# Nanobody edits against an Immunity protein 63 domain-containing protein

The target is a bacterial Immunity protein 63 domain-containing protein.

Target sequence: MARKIDAPIEFLPAIGRSPYDAEPHVEIRNGELFYVVVERGKEIRRDKAVDLDDLLYLIFKTITFDMACRYLIRLGTDSTDQRSIIFSKQEELLGILNEEWKLLVQVEHAEV

Starting nanobody, numbered sequentially along the chain: EVQLVESGGGLVQAGGSLRLSCVASGIYYHFFLLAWYRQPPGNERDWVATIFGFLSGYADSVKGRFTVSRDNAKNTLYLQMNSLEPEDTATYYCWDIIAGIWGQGTLVTVSS

In silico complex, binder last:
């Protein structure tokens, strides 16, 4: 999946570091799956995944968000609507991986 | 919720330098994706710079003169402005791109 969108390996949980100095990893507790993000030694996000597909969605949602932000920086645009650029790019990247994931993240973006 | 407070504005002669500060509080996730905008008198807000983790991007009009940086220990975003020109006169704002939250602004006046 990461190769379809050329995701950097260091973005994968429990393997590397994100470019925004966060340390994502996966935990299994009492048979439950969690996606956990730690920043500067402090847990800032904990999402329970209901199954493996949901865990993968959480992982690639974070990866594609990072990629969309990198895209914005490289674009060098003087646009005043940088959020829309980030959201559209993330939706595009997730759609390459899984069309249902694209639809899920579009719902989340509309709620912001 | 993120709260943003800018400081460091003032009056400076052309060719001078200033360093602006933006103290961010609240949820850590948004601290990694912040931007500087400026509003010249009587004009719309223009993008100046964006920081995402260790990456940064700049508007063409400020490249080479302005540098954005971050102090994670102080939750502070900086804008170092060098070789200032009268055209840089504006109210400078810190902006949380995802939350859509602006600071109060800090006025920079560059005299010829």
């Amino acid at each position: 999946m990461a190769r379809k969108i050329d995701a950097p390996i260091e973005f994968l949980p429990a393997i590397g570091r994100s470019p925004y100095d966060a340390e994502p990893h996966v935990e299994i507790r009492n048979g439950e799956l969690f996606y956990v993000v730690v920043e500067r030694g402090k847990e800032i996000r904990r999402d329970k995944a209901v199954d493996l597909d949901d865990l993968l969605y959480l992982i690639f949602k974070t990866i594609t968000f990072d990629m969309a932000c990198r895209y914005l920086i490289r674009l060098g645009t003087d646009s005043t609507d940088q959020r829309s650029i980030i959201f559209s790019k993330q939706e595009e990247l997730l759609g390459i991986l899984n069309e249902e994931w694209k639809l899920l993240v579009q719902v989340e973006h509309a709620e912001v | 919720e993120v709260q943003l407070v800018e400081s460091g504005g003032g009056l400076v002669q052309a060719g001078g330098s200033l360093r602006l500060s933006c103290v961010a509080s609240g949820i850590y996730y948004h601290f990694f994706l912040l931007a500087w905008y400026r509003q010249p008198p009587g004009n719309e807000r223009d993008w100046v710079a964006t920081i995402f983790g260790f990456l940064s991007g700049y508007a063409d009009s400020v490249k080479g003169r302005f540098t954005v940086s971050r102090d994670n220990a102080k939750n502070t975003l900086y804008l170092q402005m060098n070789s200032l020109e009268p055209e840089d006169t504006a109210t400078y704002y810190c902006w949380d791109i995802i939350a859509g939250i602006w600071g109060q602004g800090t006025l920079v006046t560059v005299s010829s």

All structures and binding outcomes described here are computed predictions, and none comes from an experiment.

## Round 1: p.Gly100Gln

Replacing Gly100 in CDR3 with glutamine is expected to enhance affinity. Glycine only grazes target Arg83, whereas glutamine lies against it and forms a hydrogen bond. A neutral amide suits a cationic partner, and this gain apparently outweighs the contacts that binder Trp47 and Thr50 lose with target Gln82. The variant becomes the parent sequence.

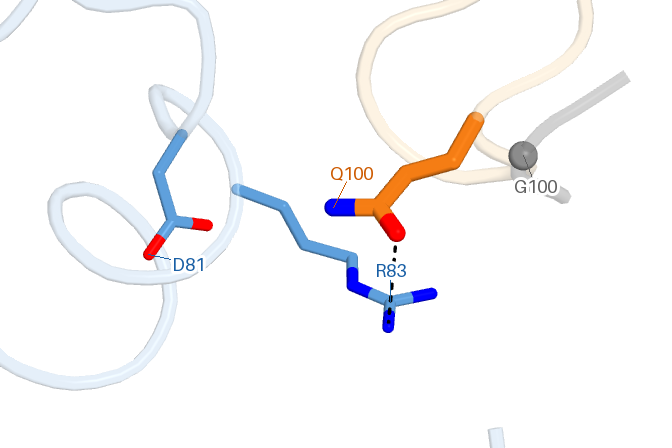
Position 100 in p.Gly100Gln beside target Asp81 and Arg83, with the old side chain gray, the new one orange and target residues blue. Each close-up shows one of several predicted models, with close polar atoms joined by dashes; only those that persist from model to model count as bonds in the text.

## Round 2: p.Tyr28Asn + p.Leu33Phe + p.Gly57Val + p.Ile98Arg

These edits, spread over all three CDRs, are predicted to diminish binding sharply, and no reliable pose emerges. In the parent sequence, Leu33 rests on target Cys69, and Ile98 meets target Phe65 while its backbone hydrogen-bonds to target Arg83. Tyr28 and Gly57 are marginal. Phenylalanine may crowd the Cys69 site and arginine may be repelled by Arg83, but neither effect is isolated.

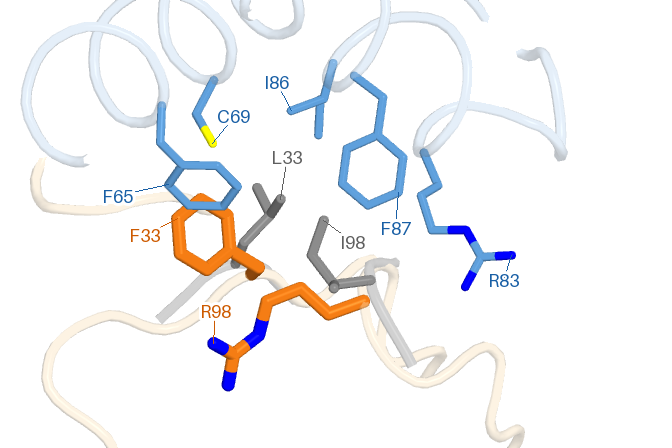
Edits p.Ile98Arg and p.Leu33Phe overlaid on the parent pose, with target Phe65, Cys69 and Arg83.

## Round 3: p.Tyr29Met + p.Ile97Leu

This CDR1 and CDR3 pair comes out behind in the prediction. Met29 does not maintain the tyrosine's packing on target Ile44, and Leu97 keeps target Gln82 but loses Arg83. Binder Tyr37 also gives up its hydrogen bond to the target Ser79 backbone, although binder Leu33 gains target Ile86. Moving the side-chain branch outward at 97 may spoil the fit, but the loss at 29 could matter too.

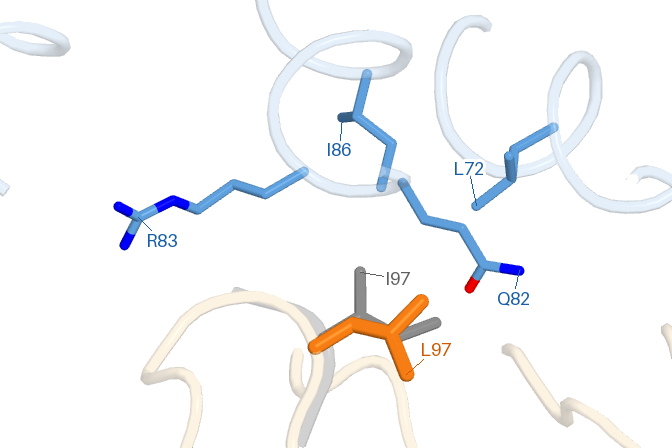
Edit p.Ile97Leu with target Leu72, Gln82, Arg83 and Ile86.

## Round 4: p.Leu33Glu

With glutamate at CDR1 position 33, the nanobody is predicted to bind much more weakly. The residue moves from target Cys69 to Phe65 and the pose shifts: binder Phe52 trades target Asp66 and Arg70 for Leu72 and Ile86, and binder Trp47 leaves target Gly76. The likely cause is the cost of burying a carboxylate against a nonpolar helical surface.

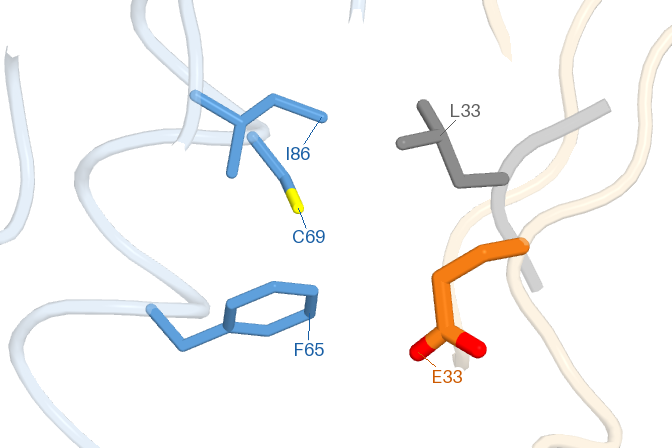
Edit p.Leu33Glu with target Phe65, Cys69 and Ile86.

## Round 5: p.Phe32Asn

Asparagine in place of CDR1 Phe32 leaves predicted affinity essentially unchanged. The ring lies against target Glu39, while the smaller amide finds no lasting partner, so that contact seems to contribute little. The edit is not retained.

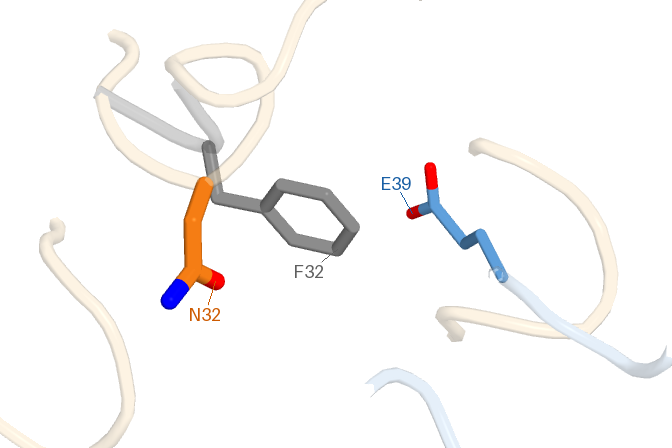
Edit p.Phe32Asn beside target Glu39.

## Round 6: p.Leu33Phe + p.Thr50Leu + p.Phe52Lys + p.Ile97Pro

This combination is computed to be strongly unfavorable, with no dependable placement of the binder. All the edited residues touch target helices in the parent sequence: Leu33 at Cys69, Thr50 at Ile73, Phe52 across Asp66, Cys69, Arg70 and Ile73, and Ile97 at Gln82 and Arg83. Lysine replaces a broad ring with a flexible cation, and proline constrains the CDR3 backbone. Either could be disruptive, as could the added bulk at 33 and 50.

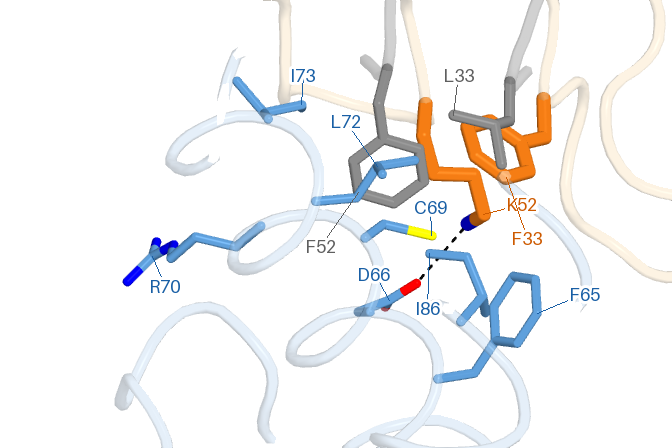
Edits p.Phe52Lys and p.Leu33Phe with target residues including Asp66, Cys69, Arg70 and Ile73.

## Round 7: p.Tyr29Glu + p.Phe52Leu + p.Ser56Glu + p.Ile98Tyr

Together, these edits are expected to reduce affinity. Glu29 lets go of target Ile44. Leu52 touches target Cys69, Leu72 and Ile73 but no longer covers Asp66 and Arg70, and Glu56 stays peripheral. Tyr98 keeps the backbone bond to target Arg83 while exchanging Phe65 for Phe87 and Val112. New contacts elsewhere, including binder Trp95 with target Thr80, apparently do not make up for the lost packing.

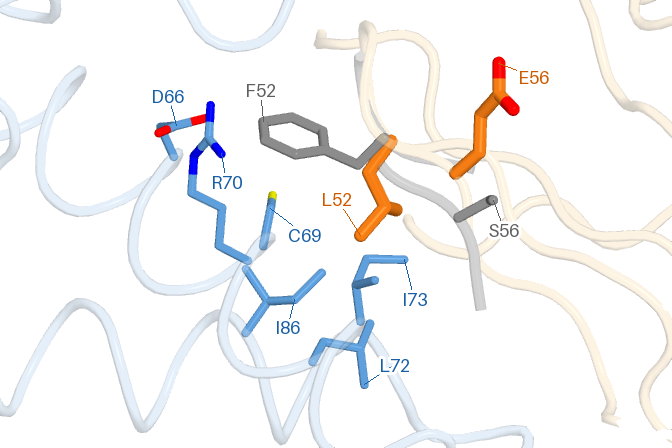
Edits p.Phe52Leu and p.Ser56Glu with target Asp66, Cys69, Arg70, Leu72 and Ile73.

## Round 8: p.Gly57Ser + p.Ile98Met

Serine at CDR2 position 57 with methionine at CDR3 position 98 is predicted to boost binding. Ser57 reaches target Ile73, which glycine only skims. Met98 preserves the Phe65 contact and the backbone bond to Arg83, and adds packing on target Arg83 and Phe87, plausibly because its flexible chain adapts to the aromatic rings. Binder Leu55 and Phe31 also gain target Ile73 and Tyr20, respectively. The edits cannot be credited separately, and both enter the parent sequence.

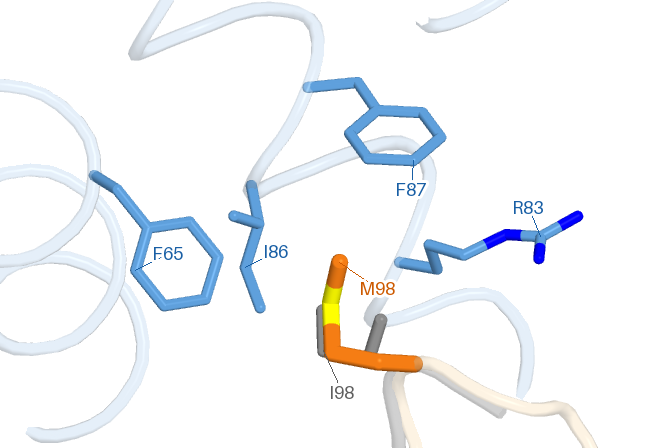
Edit p.Ile98Met with target Phe65, Arg83, Ile86 and Phe87.

## Round 9: p.Thr50Pro + p.Phe54Met + p.Ser57Ala + p.Ile97Phe

The variant carrying these CDR2 and CDR3 edits comes out far behind in the prediction, and its pose is uncertain. In the parent sequence, Thr50 and Ser57 meet target Ile73, Phe54 meets target Pro19, and Ile97 lies against target Gln82 and Arg83. Proline could distort the binder strand at 50, and phenylalanine may be too large at 97, but there are no trustworthy new contacts to test either idea.

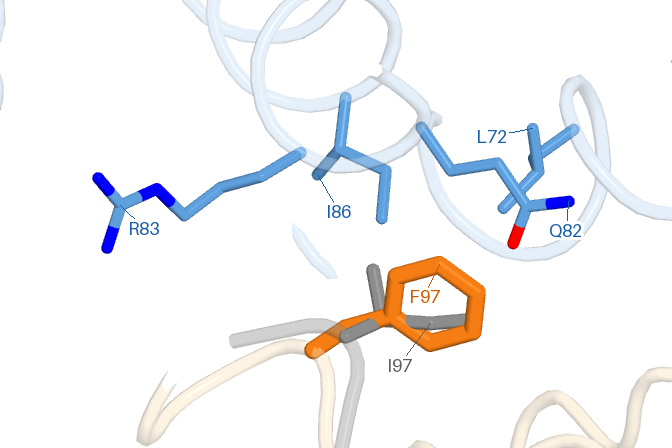
Edit p.Ile97Phe superposed on the parent pose, with target Leu72, Gln82, Arg83 and Ile86.

## Round 10: p.Phe52Leu + p.Ile97Met

Leucine at 52 with methionine at 97 is expected to reduce affinity severely, and the model settles on no clear binding mode. Phe52 in the parent sequence spans target Pro19, Tyr20, Asp66, Cys69, Arg70 and Ile73, a surface leucine is unlikely to cover. Met97 replaces a compact, branched residue beside target Gln82 and Arg83. Both edits preserve hydrophobicity, which suggests that shape also matters at one or both sites.

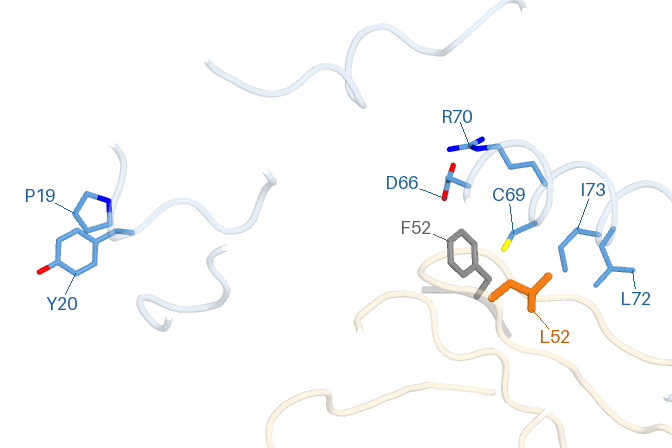
Edit p.Phe52Leu with target Pro19, Tyr20, Asp66, Cys69, Arg70 and Ile73.

## Round 11: p.Thr50Ala + p.Ile51Leu + p.Ser57Gly + p.Ile97Leu

Although chemically modest, this set is computed to be highly unfavorable and yields no credible pose. Ala50 and Gly57 trim residues that rest on target Ile73, which binder Ile51 scarcely reaches. Leu97 again reshapes the side chain facing target Gln82 and Arg83. Weakening both patches at once may explain the result.

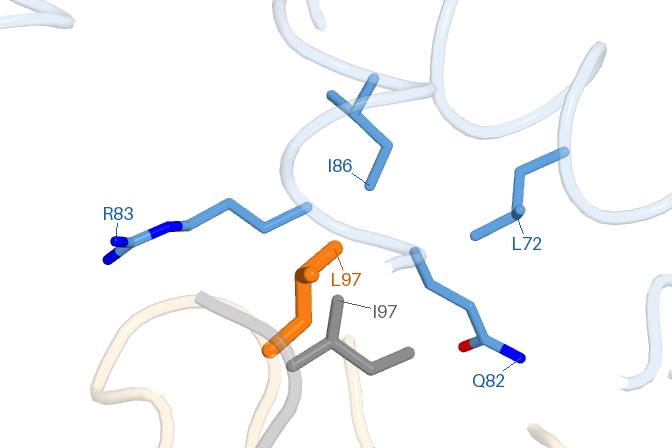
Edit p.Ile97Leu laid over the parent pose, with target Gln82, Arg83 and Ile86.

## Round 12: p.Gly53Arg

Arginine at CDR2 position 53 comes out level with the parent sequence in the prediction. Where glycine only brushes target Pro19 and Tyr20, arginine forms a salt bridge with target Asp66 but also approaches the like-charged Arg70. Binder Phe31 loses target Tyr20, and Phe52 loses both Pro19 and Tyr20. These effects may cancel, and the edit is not kept.

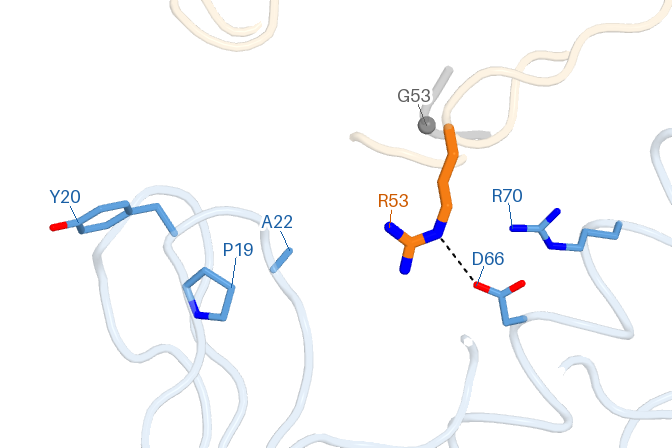
Edit p.Gly53Arg with target Pro19, Tyr20, Asp66 and Arg70.

## Round 13: p.Phe31Tyr + p.Phe54Met

This CDR1 and CDR2 pair is predicted to bind about as tightly as the parent sequence, which stays in place. Residue 31 moves from target Tyr20 to Thr62 and Phe65, and Met54 releases target Pro19. Binder Phe52 also leaves Tyr20, while binder Tyr37 gains a hydrogen bond to target Gln82. Packing on Pro19 and Tyr20 thus appears replaceable.

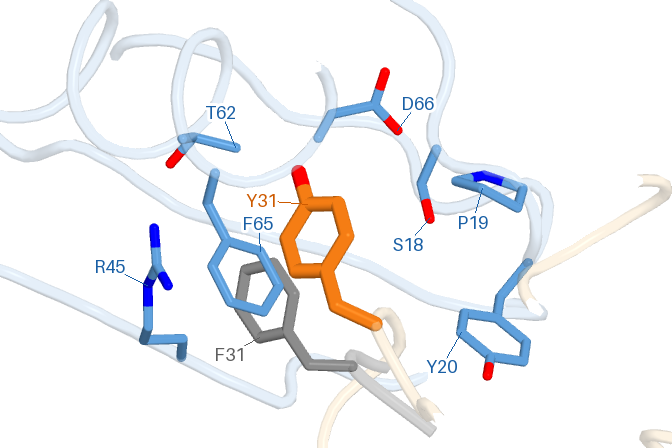
Edit p.Phe31Tyr with target Tyr20, Thr62 and Phe65 among the residues drawn.

## Round 14: p.His30Tyr + p.Phe31His + p.Phe54Trp + p.Ser56Val

No appreciable change in affinity is expected from these edits, and none is adopted. Tyr30 adds target Glu39 to the histidine's Ile44 contact, while His31 gives up target Tyr20 and only skirts Ala22. Trp54 makes slighter contact with target Pro19 than phenylalanine does, and Val56, like serine, hardly meets target Ile73. This edge of the interface seems to accept varied side chains.

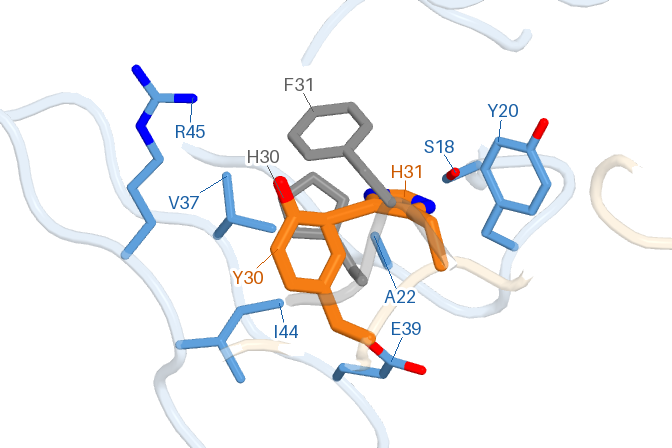
Edits p.His30Tyr and p.Phe31His with target Tyr20, Ala22, Glu39 and Ile44.

## Round 15: p.Thr50Leu + p.Ile97Tyr

Enlarging these CDR2 and CDR3 residues is predicted to diminish binding greatly, leaving the complex without a well-defined pose. Thr50 sits against target Ile73 and Ile97 against target Gln82 and Arg83. Both are compact and β-branched, so their replacements may not fit. Every edit at 50 so far accompanies one at 97, which leaves its own cost unknown.

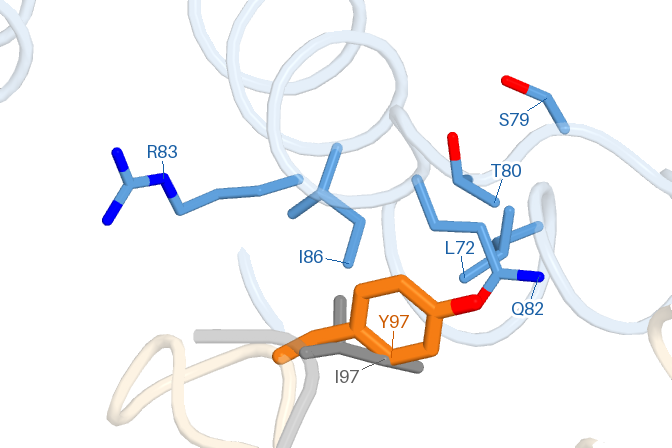
Edit p.Ile97Tyr placed on the parent pose, with target Leu72, Gln82, Arg83 and Ile86.

## Round 16: p.Phe52Trp + p.Gln100Lys

Tryptophan at 52 with lysine at 100 is computed to be roughly neutral. Trp52 retains target Asp66, Cys69 and Ile73, adds Phe65 and hydrogen-bonds to Asp66, but loses Pro19, Tyr20 and Arg70. Lys100 trades the hydrogen bond to target Arg83 for a salt bridge with target Asp81, while its charge remains close to Arg83. Binder Ile97 also loses Arg83. Gains and losses plausibly balance, and the parent sequence stands.

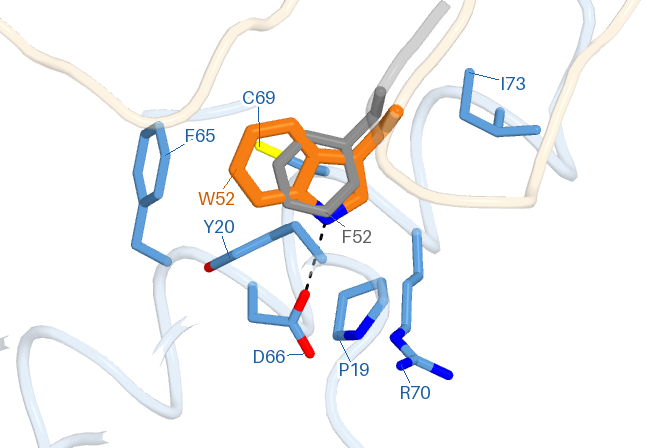
Edit p.Phe52Trp with target Phe65, Asp66, Cys69, Arg70 and Ile73.

## Round 17: p.Phe31Leu + p.Phe54Trp + p.Ser56His + p.Ser57His

With these CDR1 and CDR2 edits, the nanobody is predicted to bind far more weakly. Leu31 loses target Tyr20, His56 remains marginal, and His57 contacts target Gly76 instead of Ile73. Binder Leu55, Trp47 and Ile97 lose target Ile73, Thr77 and Arg83, respectively. Gains such as Trp54 packing on target Ser18 and forming a backbone hydrogen bond with Pro19 do not compensate. Since round 14 tolerates changes at 31, 54 and 56, bulk at 57 is a plausible but unproven cause.

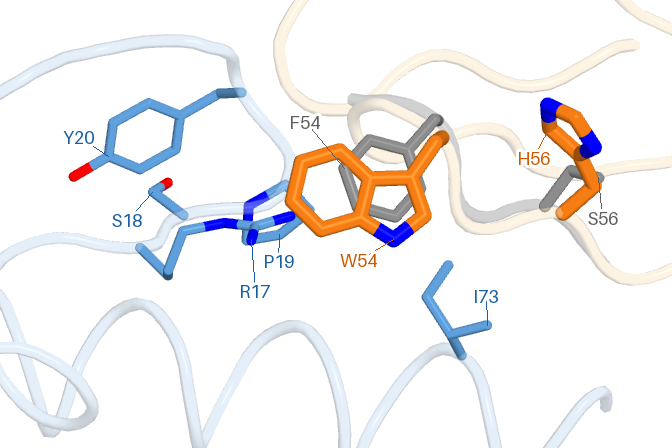
Edits p.Phe54Trp and p.Ser56His with target Ser18, Pro19, Tyr20 and Ile73.

## Round 18: p.Gly53Gln + p.Phe54Ile

These adjacent CDR2 edits have little effect on predicted binding and are not carried forward. Unlike glycine, Gln53 hydrogen-bonds to target Asp66 and Arg70, as an amide can both donate and accept. Ile54 drops the target Pro19 contact, binder Phe31 leaves target Tyr20, and binder Tyr28 gains target Ile44. The new bonds may do little more than replace bonds to water.

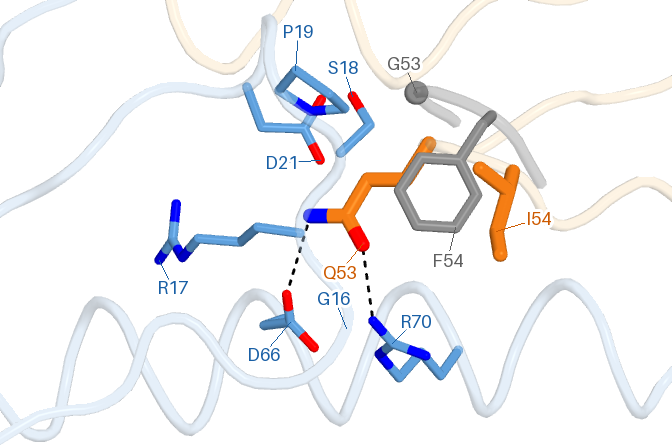
Edits p.Gly53Gln and p.Phe54Ile with target Pro19, Asp66 and Arg70.

## Round 19: p.Leu33Val + p.Phe52Tyr + p.Ser56Thr + p.Ile97Val

This set, spanning all three CDRs, comes out ahead in the prediction. Val33 packs on target Cys69 and Ile86, which leucine only grazes in the parent sequence. Tyr52 keeps the ring against target Asp66, Cys69, Arg70 and Ile73 and adds a hydrogen bond to Asp66. Val97 preserves the target Gln82 and Arg83 contacts, and Thr56 stays peripheral. Binder Met98 gains target Ile86, while contacts with target Pro19 and Tyr20 disappear. A closer fit to the helices may explain the gain, though no edit is isolated. All are retained.

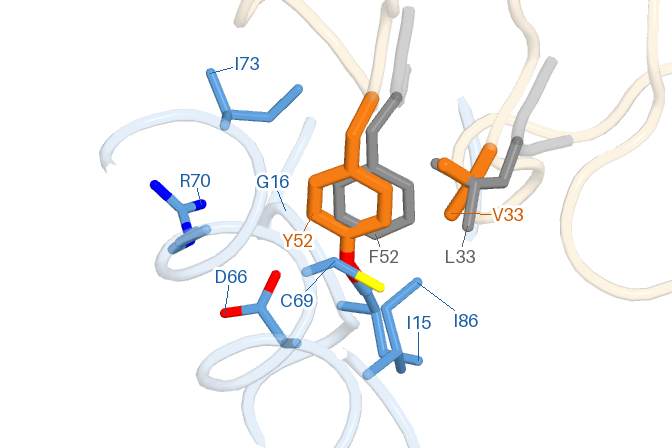
Edits p.Phe52Tyr and p.Leu33Val with target Asp66, Cys69, Arg70, Ile73 and Ile86.

## Final design and target preferences

The round 19 variant is the best design overall. It carries p.Leu33Val + p.Phe52Tyr + p.Ser56Thr + p.Gly57Ser + p.Ile97Val + p.Ile98Met + p.Gly100Gln and is predicted to bind much more tightly than the starting nanobody, with a confidently modelled interface.

Final sequence: EVQLVESGGGLVQAGGSLRLSCVASGIYYHFFVLAWYRQPPGNERDWVATIYGFLTSYADSVKGRFTVSRDNAKNTLYLQMNSLEPEDTATYYCWDVMAQIWGQGTLVTVSS

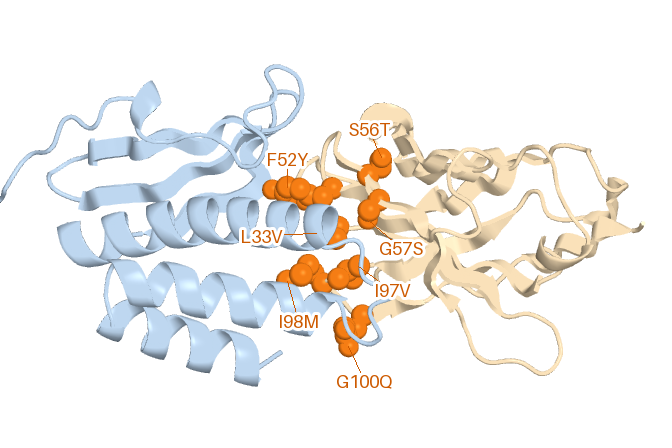
The final complex, with the target pale blue, the binder pale orange and side chains that differ from the start as orange spheres.

The predictions favor a binder that fits closely against the target's helices. At target Asp66, Cys69, Arg70 and Ile73, they favor an aromatic residue at binder position 52, with tyrosine also bonding to Asp66. Binder Thr50, Leu55 and a small Ser57 surround target Ile73. Compact, β-branched hydrophobic residues suit position 33, against target Cys69 and Ile86, and position 97, against target Gln82 and Arg83. A flexible Met98 covers target Phe65, Ile86 and Phe87 and keeps its backbone bond to Arg83, which neutral Gln100 also contacts. Framework Tyr37 and Trp47, unedited throughout, hold the target loop from Gly76 to Ser79.

The clearest thing to avoid is a negative charge at binder position 33. Evidence from combined edits also argues against phenylalanine at 33, nonaromatic residues at 52, bulk at 57, arginine or tyrosine at 98, replacement of Tyr29 or Thr50, and anything tried at 97 other than isoleucine or valine. Binder positions 30 to 32, 53, 54 and 56 appear more permissive, and the new salt bridges, each close to a target arginine, bring no net predicted benefit.